# Nanobody variants against an ABM domain-containing protein

The surface covered by this nanobody was a mostly helical patch on an ABM domain-containing protein from Sphingomonadales, with a hydrophobic centre and a polar rim. All structures and binding outcomes described here were predicted by a computational model, not observed in experiments.

Target sequence: MIAVIMHFRTKPDKTERFVELATQLQADVRANEPDTLHFQILRSPEDPNVFAFYETFRDRAAQKAHAQMPYHVAMSDEGWSCIDGDVDIRSFDLLGEPHVKGVHA

Starting nanobody sequence: QLQLVESGGGLVQAGGSLRLSCTASGSIKVMGWFRQGPGKEREFVASIRWSDGSSGYVDSVKGRFTISRDNAKNTLYLQMNSLKSEDTAVYYCAAVSASPKSKNFHWGKGTRVTVSS

Predicted starting complex, target first:
């Protein structure tokens, strides 16, 4: 299992648009990608223009499929246009099995 | 509202071929194919960007399946060759509309493909 942490900053005038795009992507991923085990947009409590994605995939095939999803491909250019400067992307292997308790609404 | 109509499913012997079609009623940004096999979750098969035809596939179908589009007919295709029993599924057309709406990801009703040995 693979974990990816993306850390980045939005352009201040694009932040609310980015939140709309990112939350829609999160909903589409959760509805359509059983092998994307976690997909969560995170916002810094210290700077409202700083975000992270926390992502876990069953394997590299799942990660690759995630990037090719029609809703991901379709929003990529606009989503990228909201980002200010560099994106920090780091990948990790999970050590042992994930310990996940049910999350219910 | 974007409408998607699939066709081309059926019964085929292993090693055979089928061509799926999906006609869209509106403007398209991206289209793709998904499938759901017996007792499985729906999975990604292939996608194509409408503007330039750039495409991607799940590894299990690379070299056997080809996604394509015809802009004039507003139609998506999936050419499936060298079919295997594990390709047995309901195949769904999916599309992201080019129209600016709050819900822009749409599903077809699906077409059944059965691969027999």

Residues are numbered sequentially along each chain, not by an antibody scheme. At the start, the binder's Val30 (in CDR1, the first variable loop) and its Val96 and Phe105 (in CDR3) together covered target Pro70, Tyr71, Val73 and Ala74. From the binder's framework, Phe34 and Phe44 rested against target Met69, and Asp59 formed a salt bridge with target Lys64. Each variant was made from, and compared with, the best design so far, called the template.

1. R49T gave a far lower predicted affinity. Binder Arg49, at the start of CDR2, had only grazed target Val73, yet with threonine the model could not place the nanobody reliably. A short, branched side chain may have lacked the reach needed here, though so faint a contact hardly explained the size of the loss.

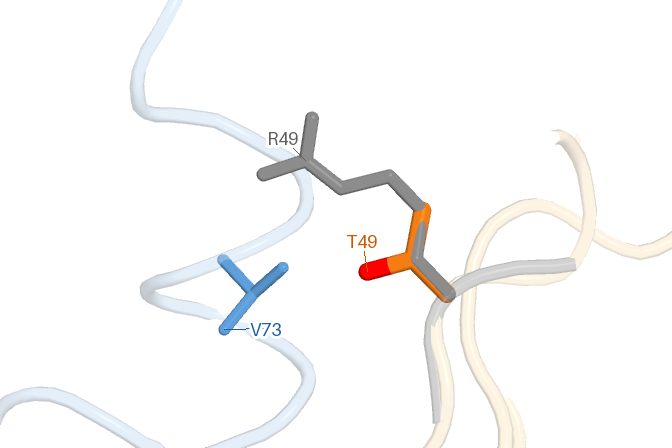
R49T laid onto the earlier design's pose near target Val73, with the old side chain gray, the new one orange and the target blue. Only one of the repeated predictions is pictured each time, with dashes for its possible hydrogen bonds; a bond that most other predictions lack is treated as absent in the text.

2. V30I/V96Y ranked far lower, and no dependable binding pose emerged. Both binder valines had sat against target Pro70 and Ala74, with Val30 also meeting target Val73 and Val96 meeting target Tyr71. Enlarging them probably crowded the centre of the interface, but this variant could not apportion the blame.

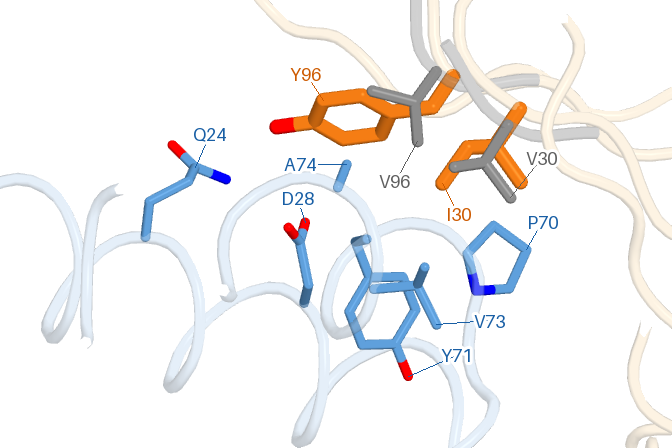
V30I/V96Y with target Pro70, Tyr71, Val73 and Ala74.

3. V30M made the nanobody much less likely to bind, by the model. Valine's fit against target Pro70, Val73 and Ala74 gave way to an uncertain complex. Methionine is also hydrophobic but is longer and more flexible, which suggested that shape mattered at this position.

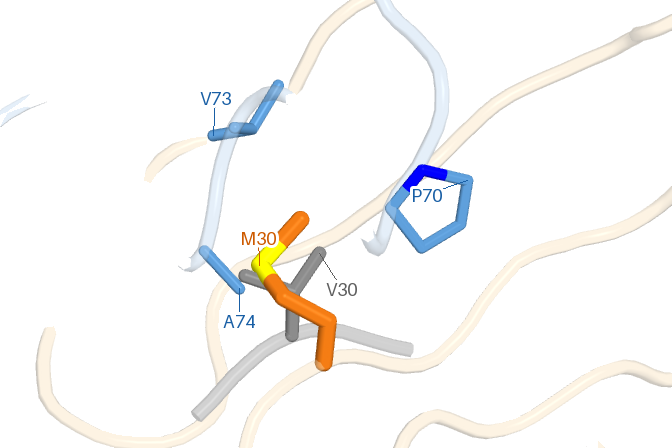
V30M beside target Pro70, Val73 and Ala74.

4. R49K outperformed the template in silico and replaced it. Where arginine had only brushed target Val73, lysine lay against it and formed a salt bridge with target Asp77. Its slender hydrocarbon stem and charged tip seemed to suit a hydrophobic residue next to an acidic one. Elsewhere, binder Asn104 gained contact with target Gln24 and a hydrogen bond to target Asp28, and binder Phe105 reached target Asn32. Some framework contacts lapsed, including the hydrogen bond from binder Ser47 to the backbone of target Gln68.

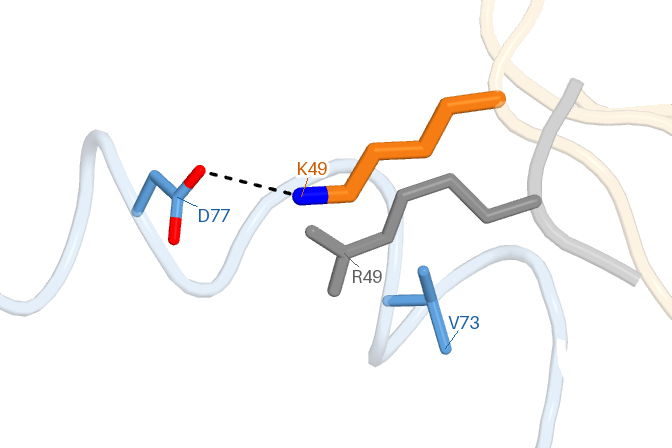
R49K with target Val73 and Asp77.

5. V30W/F105L was a far poorer predicted binder, with no trustworthy pose. Binder Val30 had fitted against target Pro70, Val73 and Ala74, and binder Phe105 against target Asn32, Pro70 and Tyr71. Given the methionine result, bulky tryptophan was a reasonable suspect, although the two changes were not separated.

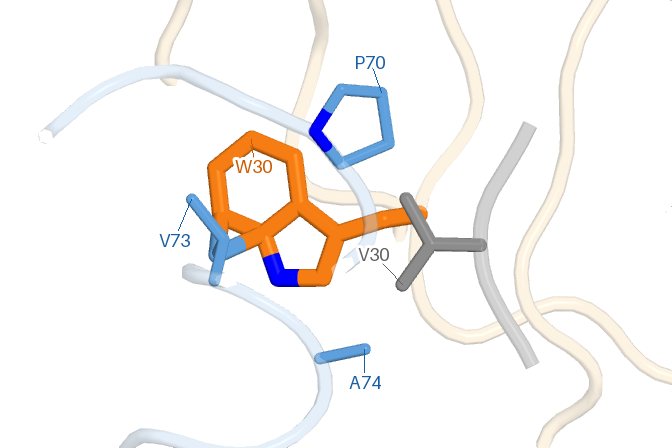
V30W beside target Pro70, Val73 and Ala74.

6. With K29E/V30L, predicted affinity fell steeply and the pose became uncertain. Binder Lys29 had touched target Ala74 while lying near the like charge of target Arg17, so glutamate might have seemed helpful. Any such benefit was apparently outweighed, perhaps by losing lysine's packing or by leucine fitting poorly in the space of binder Val30.

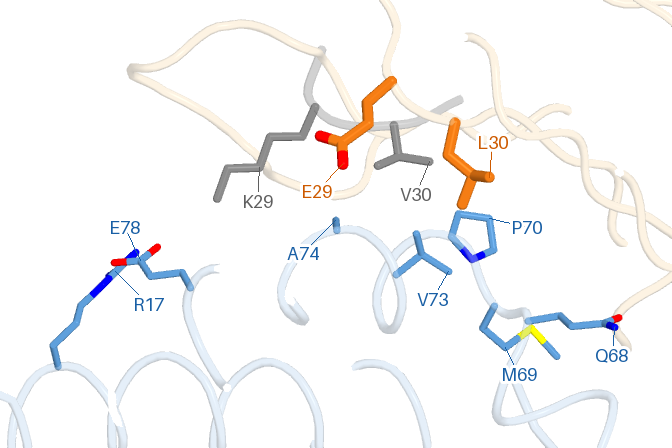
K29E/V30L with target residues including Arg17, Pro70, Val73, Ala74 and Glu78.

7. V96A/N104T underperformed badly in silico and could not be placed with confidence. Alanine would be expected to leave a gap where binder Val96 had met target Pro70, Tyr71 and Ala74. Threonine may also have disturbed the hydrogen bond from binder Asn104 to target Asp28.

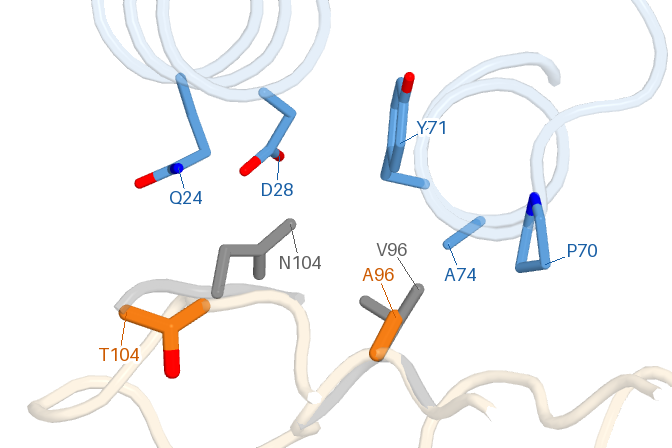
V96A/N104T laid onto the earlier design's pose, with target Gln24, Asp28, Pro70, Tyr71 and Ala74.

8. K103T left predicted affinity about the same and was not kept. Neither side chain at this CDR3 position held a steady contact with the target. Binder Ser47 regained its hydrogen bond to target Gln68, while binder Asn104 and Trp107 lost theirs to target Asp28 and Asn32, respectively. These polar contacts at the rim appeared to be exchangeable at little cost.

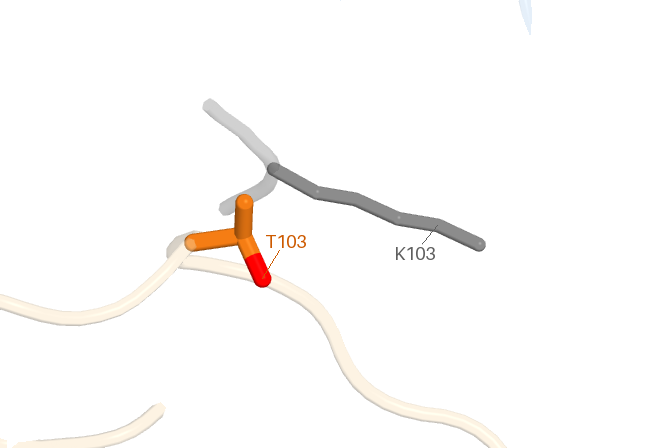
K103T, with no target residue close enough to be drawn.

9. K49D/N104S ranked far below the template and had no reliable pose. Aspartate put a negative charge where binder Lys49 had paired with target Asp77, plausibly turning attraction into repulsion. Serine also shortened the side chain that had reached target Gln24 and Asp28, so the charge reversal was not tested alone.

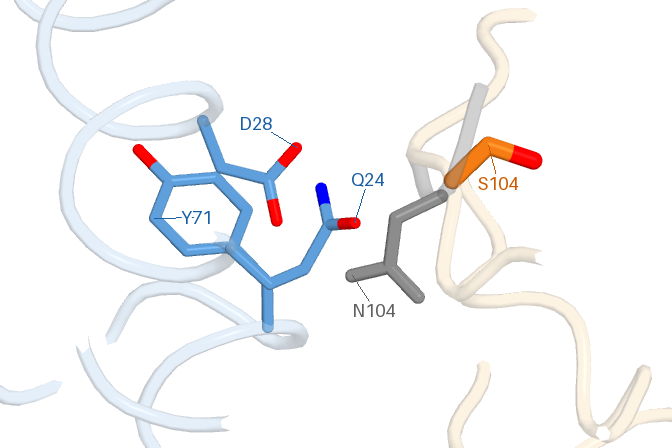
N104S laid onto the earlier design's pose, with target Gln24, Asp28 and Tyr71.

10. F105Y was, by the model, far less likely to bind. The binder's phenylalanine ring had nestled against target Asn32, Pro70 and Tyr71, and adding just a hydroxyl left the complex unresolved. That group may have lacked room, or been buried without a hydrogen-bonding partner.

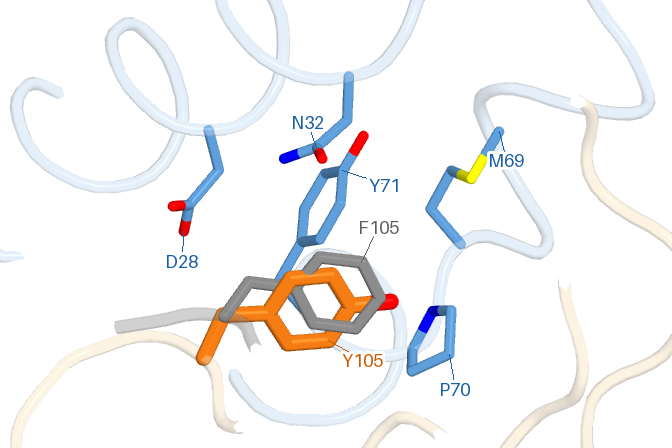
F105Y among target Asp28, Asn32, Met69, Pro70 and Tyr71.

11. N104S/F105L was a better predicted binder and became the template. Serine only skimmed target Gln24 and Asp28, giving up asparagine's hydrogen bond, and leucine kept target Pro70 and Tyr71 but lost Asn32, as did binder Trp107. In return, binder Lys29 gained a hydrogen bond to the backbone of target Ala74, and binder Glu41 and Phe44 recovered contact with target Pro34 and Met69, respectively. The smaller pair may have let the nanobody settle differently, though neither change could be credited alone.

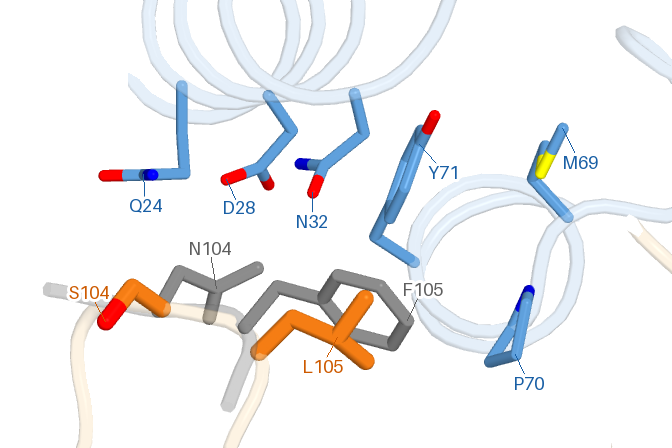
N104S/F105L with target Gln24, Asp28, Asn32, Pro70 and Tyr71.

12. S102D/L105F raised predicted affinity, and both changes were carried forward. The restored phenylalanine reached target Asn32 again while keeping Pro70 and Tyr71. Binder position 102 had no lasting target contact as either serine or aspartate. Fuller packing by the ring was a plausible reason for the gain, but an indirect contribution from aspartate could not be excluded.

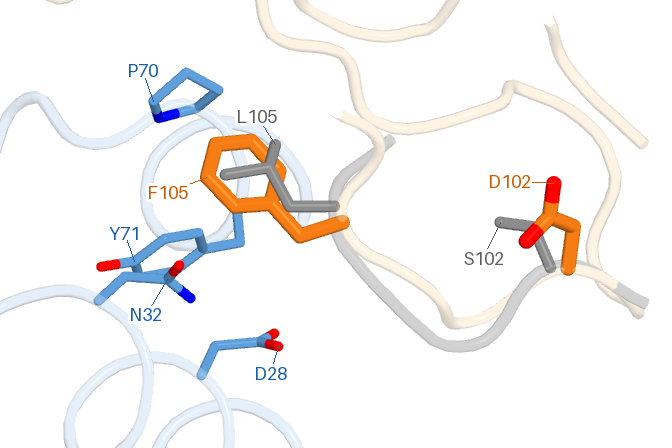
S102D/L105F with target Asp28, Asn32, Pro70 and Tyr71.

13. K103T, made on this newer template, ranked about level with it and was not adopted. The backbone of binder Lys103 had now been hydrogen-bonded to target Gln24, which threonine scarcely reached. That bond seemed to contribute little.

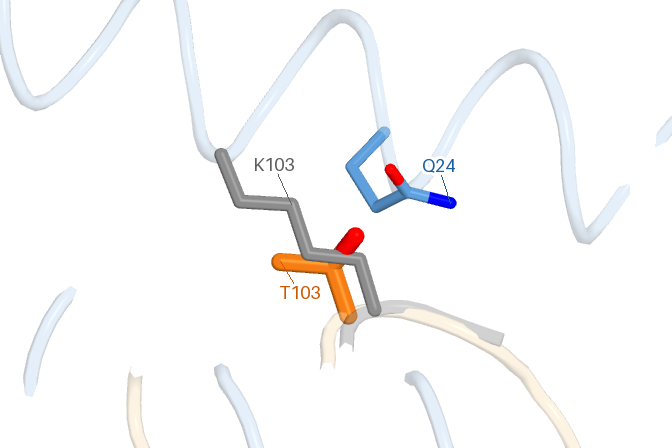
K103T beside target Gln24.

14. K29F/S47K had a much lower predicted affinity and no settled pose. Binder Lys29 had engaged target Ala74, while binder Ser47 had lain against target Pro70 and hydrogen-bonded to the backbone of target Gln68. A long, charged lysine may not have fitted in serine's small space, although the new ring at binder position 29 could also have interfered.

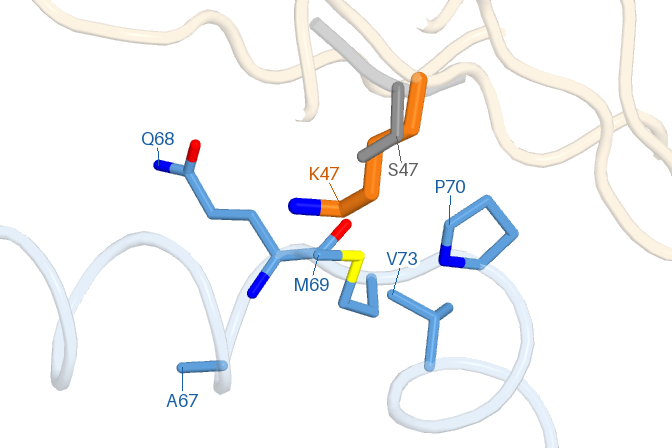
S47K with target Ala67, Gln68, Met69, Pro70 and Val73.

15. I28V performed much like the template in silico, so the template stood. This CDR1 position made no persistent target contact before or after. The neighbouring binder Lys29 lost its hydrogen bond to the backbone of target Ala74, suggesting that this bond too was dispensable.

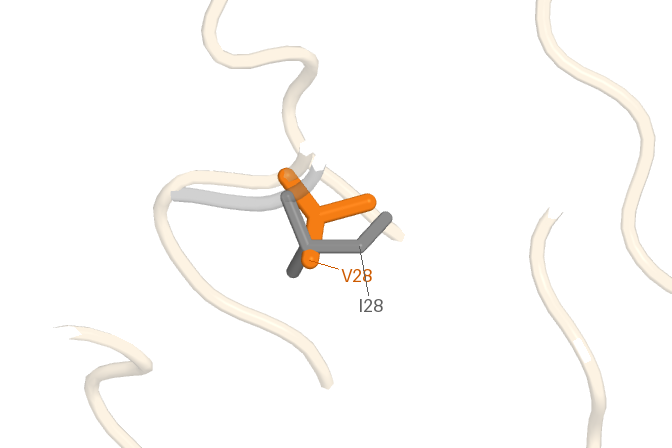
I28V, with no target residue near enough to appear.

16. K49R/G56Y produced a far poorer predicted binder, whose placement was uncertain. It gave up the lysine that had met target Val73 and Asp77, reversing an earlier gain. It also put a large ring at binder Gly56, which had been in glancing contact with target Gln68, and so may have added a clash.

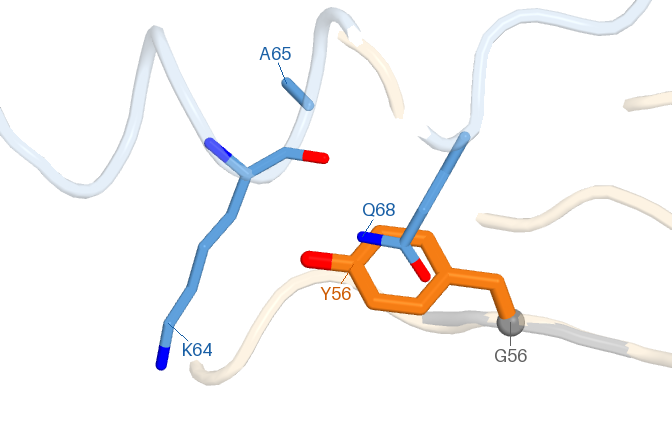
G56Y laid onto the earlier design's pose, with target Lys64, Ala65 and Gln68.

17. V30G/F105L ranked far lower. Glycine kept none of valine's contacts with target Pro70, Val73 and Ala74, and leucine held only target Tyr71. Binder Lys29 also came away from target Ala74, and new contacts from binder Pro100 and Asp102 to target Gln24 did not compensate. Since leucine had been accommodated in variant 11, removing the valine side chain was the likelier cause.

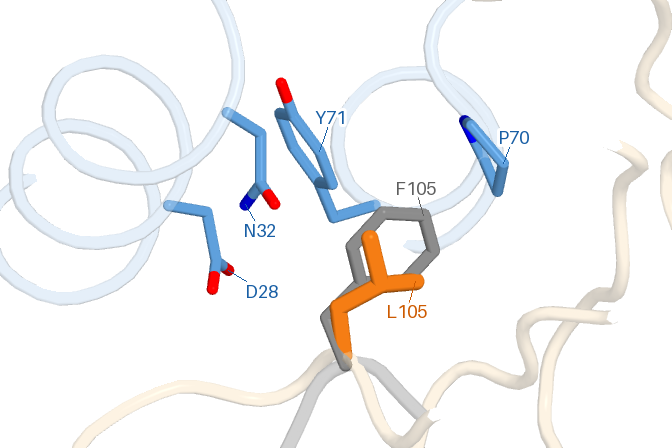
F105L with target Asp28, Asn32, Pro70 and Tyr71.

18. V96Y underperformed the template by a wide margin in silico. Valine's packing against target Pro70, Tyr71 and Ala74 was replaced by no convincing arrangement. Unlike variant 2, this isolated the tyrosine, which was damaging enough alone, probably because it was too large for the space.

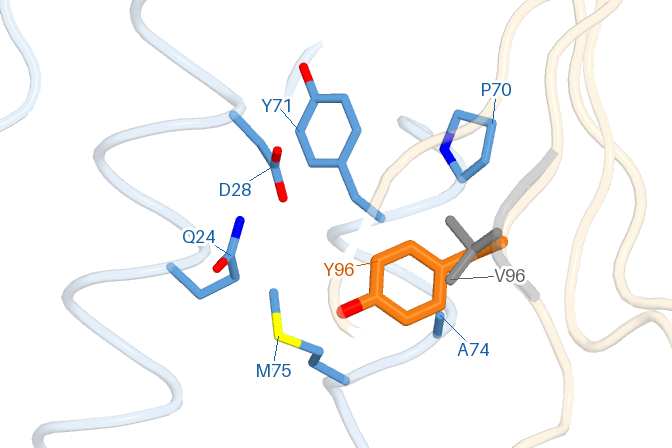
V96Y with target residues including Pro70, Tyr71, Ala74 and Met75.

19. G32E/K49L left the nanobody far less likely to bind, according to the model, which found no secure pose. Binder Gly32 had lain just within reach of target Pro70, so glutamate may have forced bulk and charge into a hydrophobic area. Leucine might still have met target Val73, but could not replace lysine's salt bridge with target Asp77. Either change could have caused the loss.

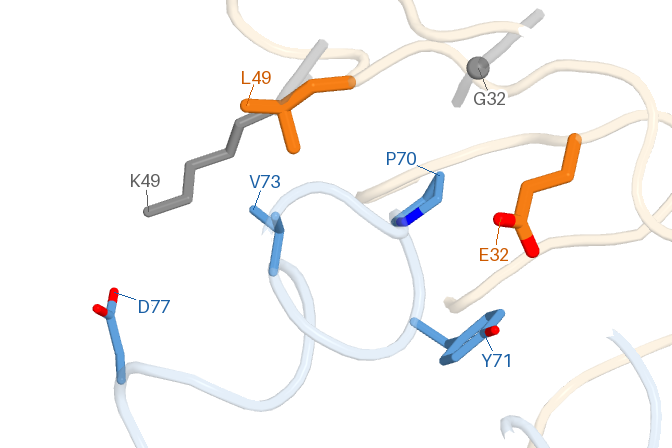
G32E/K49L with target Pro70, Tyr71, Val73 and Asp77.

The best design overall was variant 12, which differed from the start by R49K/S102D/N104S. It ranked far higher than the starting nanobody, and its interface was predicted with confidence.

Final nanobody sequence: QLQLVESGGGLVQAGGSLRLSCTASGSIKVMGWFRQGPGKEREFVASIKWSDGSSGYVDSVKGRFTISRDNAKNTLYLQMNSLKSEDTAVYYCAAVSASPKDKSFHWGKGTRVTVSS

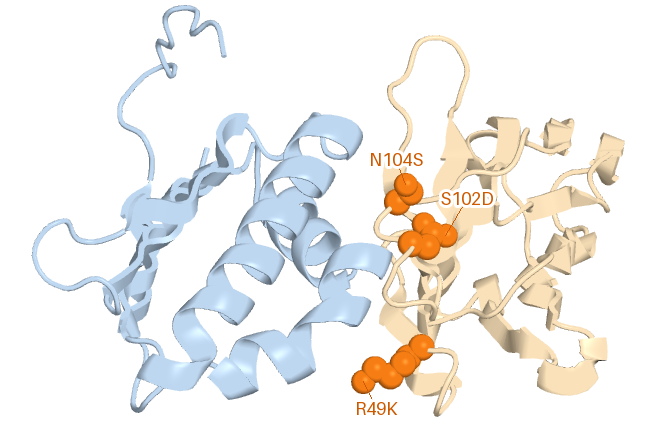
The whole final complex, with the target pale blue, the binder pale orange and the side chains that differ from the start as orange spheres.

Above all, the predictions favored a close hydrophobic fit around target Pro70, Tyr71, Val73 and Ala74. Compact valines at binder positions 30 and 96 supplied it, and every variant that enlarged or shrank either ranked far lower. Binder position 105 called for a nonpolar side chain: phenylalanine served in the best design and leucine was accommodated in one setting, whereas tyrosine was strongly disfavored.

Beside that centre, the model preferred lysine at binder position 49, lying along target Val73 and pairing with target Asp77. Even arginine was a poorer choice. Binder Phe34 and Phe44 covered target Met69, the backbone of binder Tyr57 bonded to target Gln68, and binder Asp59 paired with target Lys64, although none of these was varied. Binder positions 28 and 103 tolerated the changes tried, and Asp102 and Ser104 arrived in improved variants without their separate effects being known.

The predictions argued against resizing the central valines, adding polarity to the ring at binder position 105, or giving up binder Lys49. Less certainly, because those changes came in pairs, they also disfavored large or charged side chains in place of the binder's small Gly32, Ser47 and Gly56.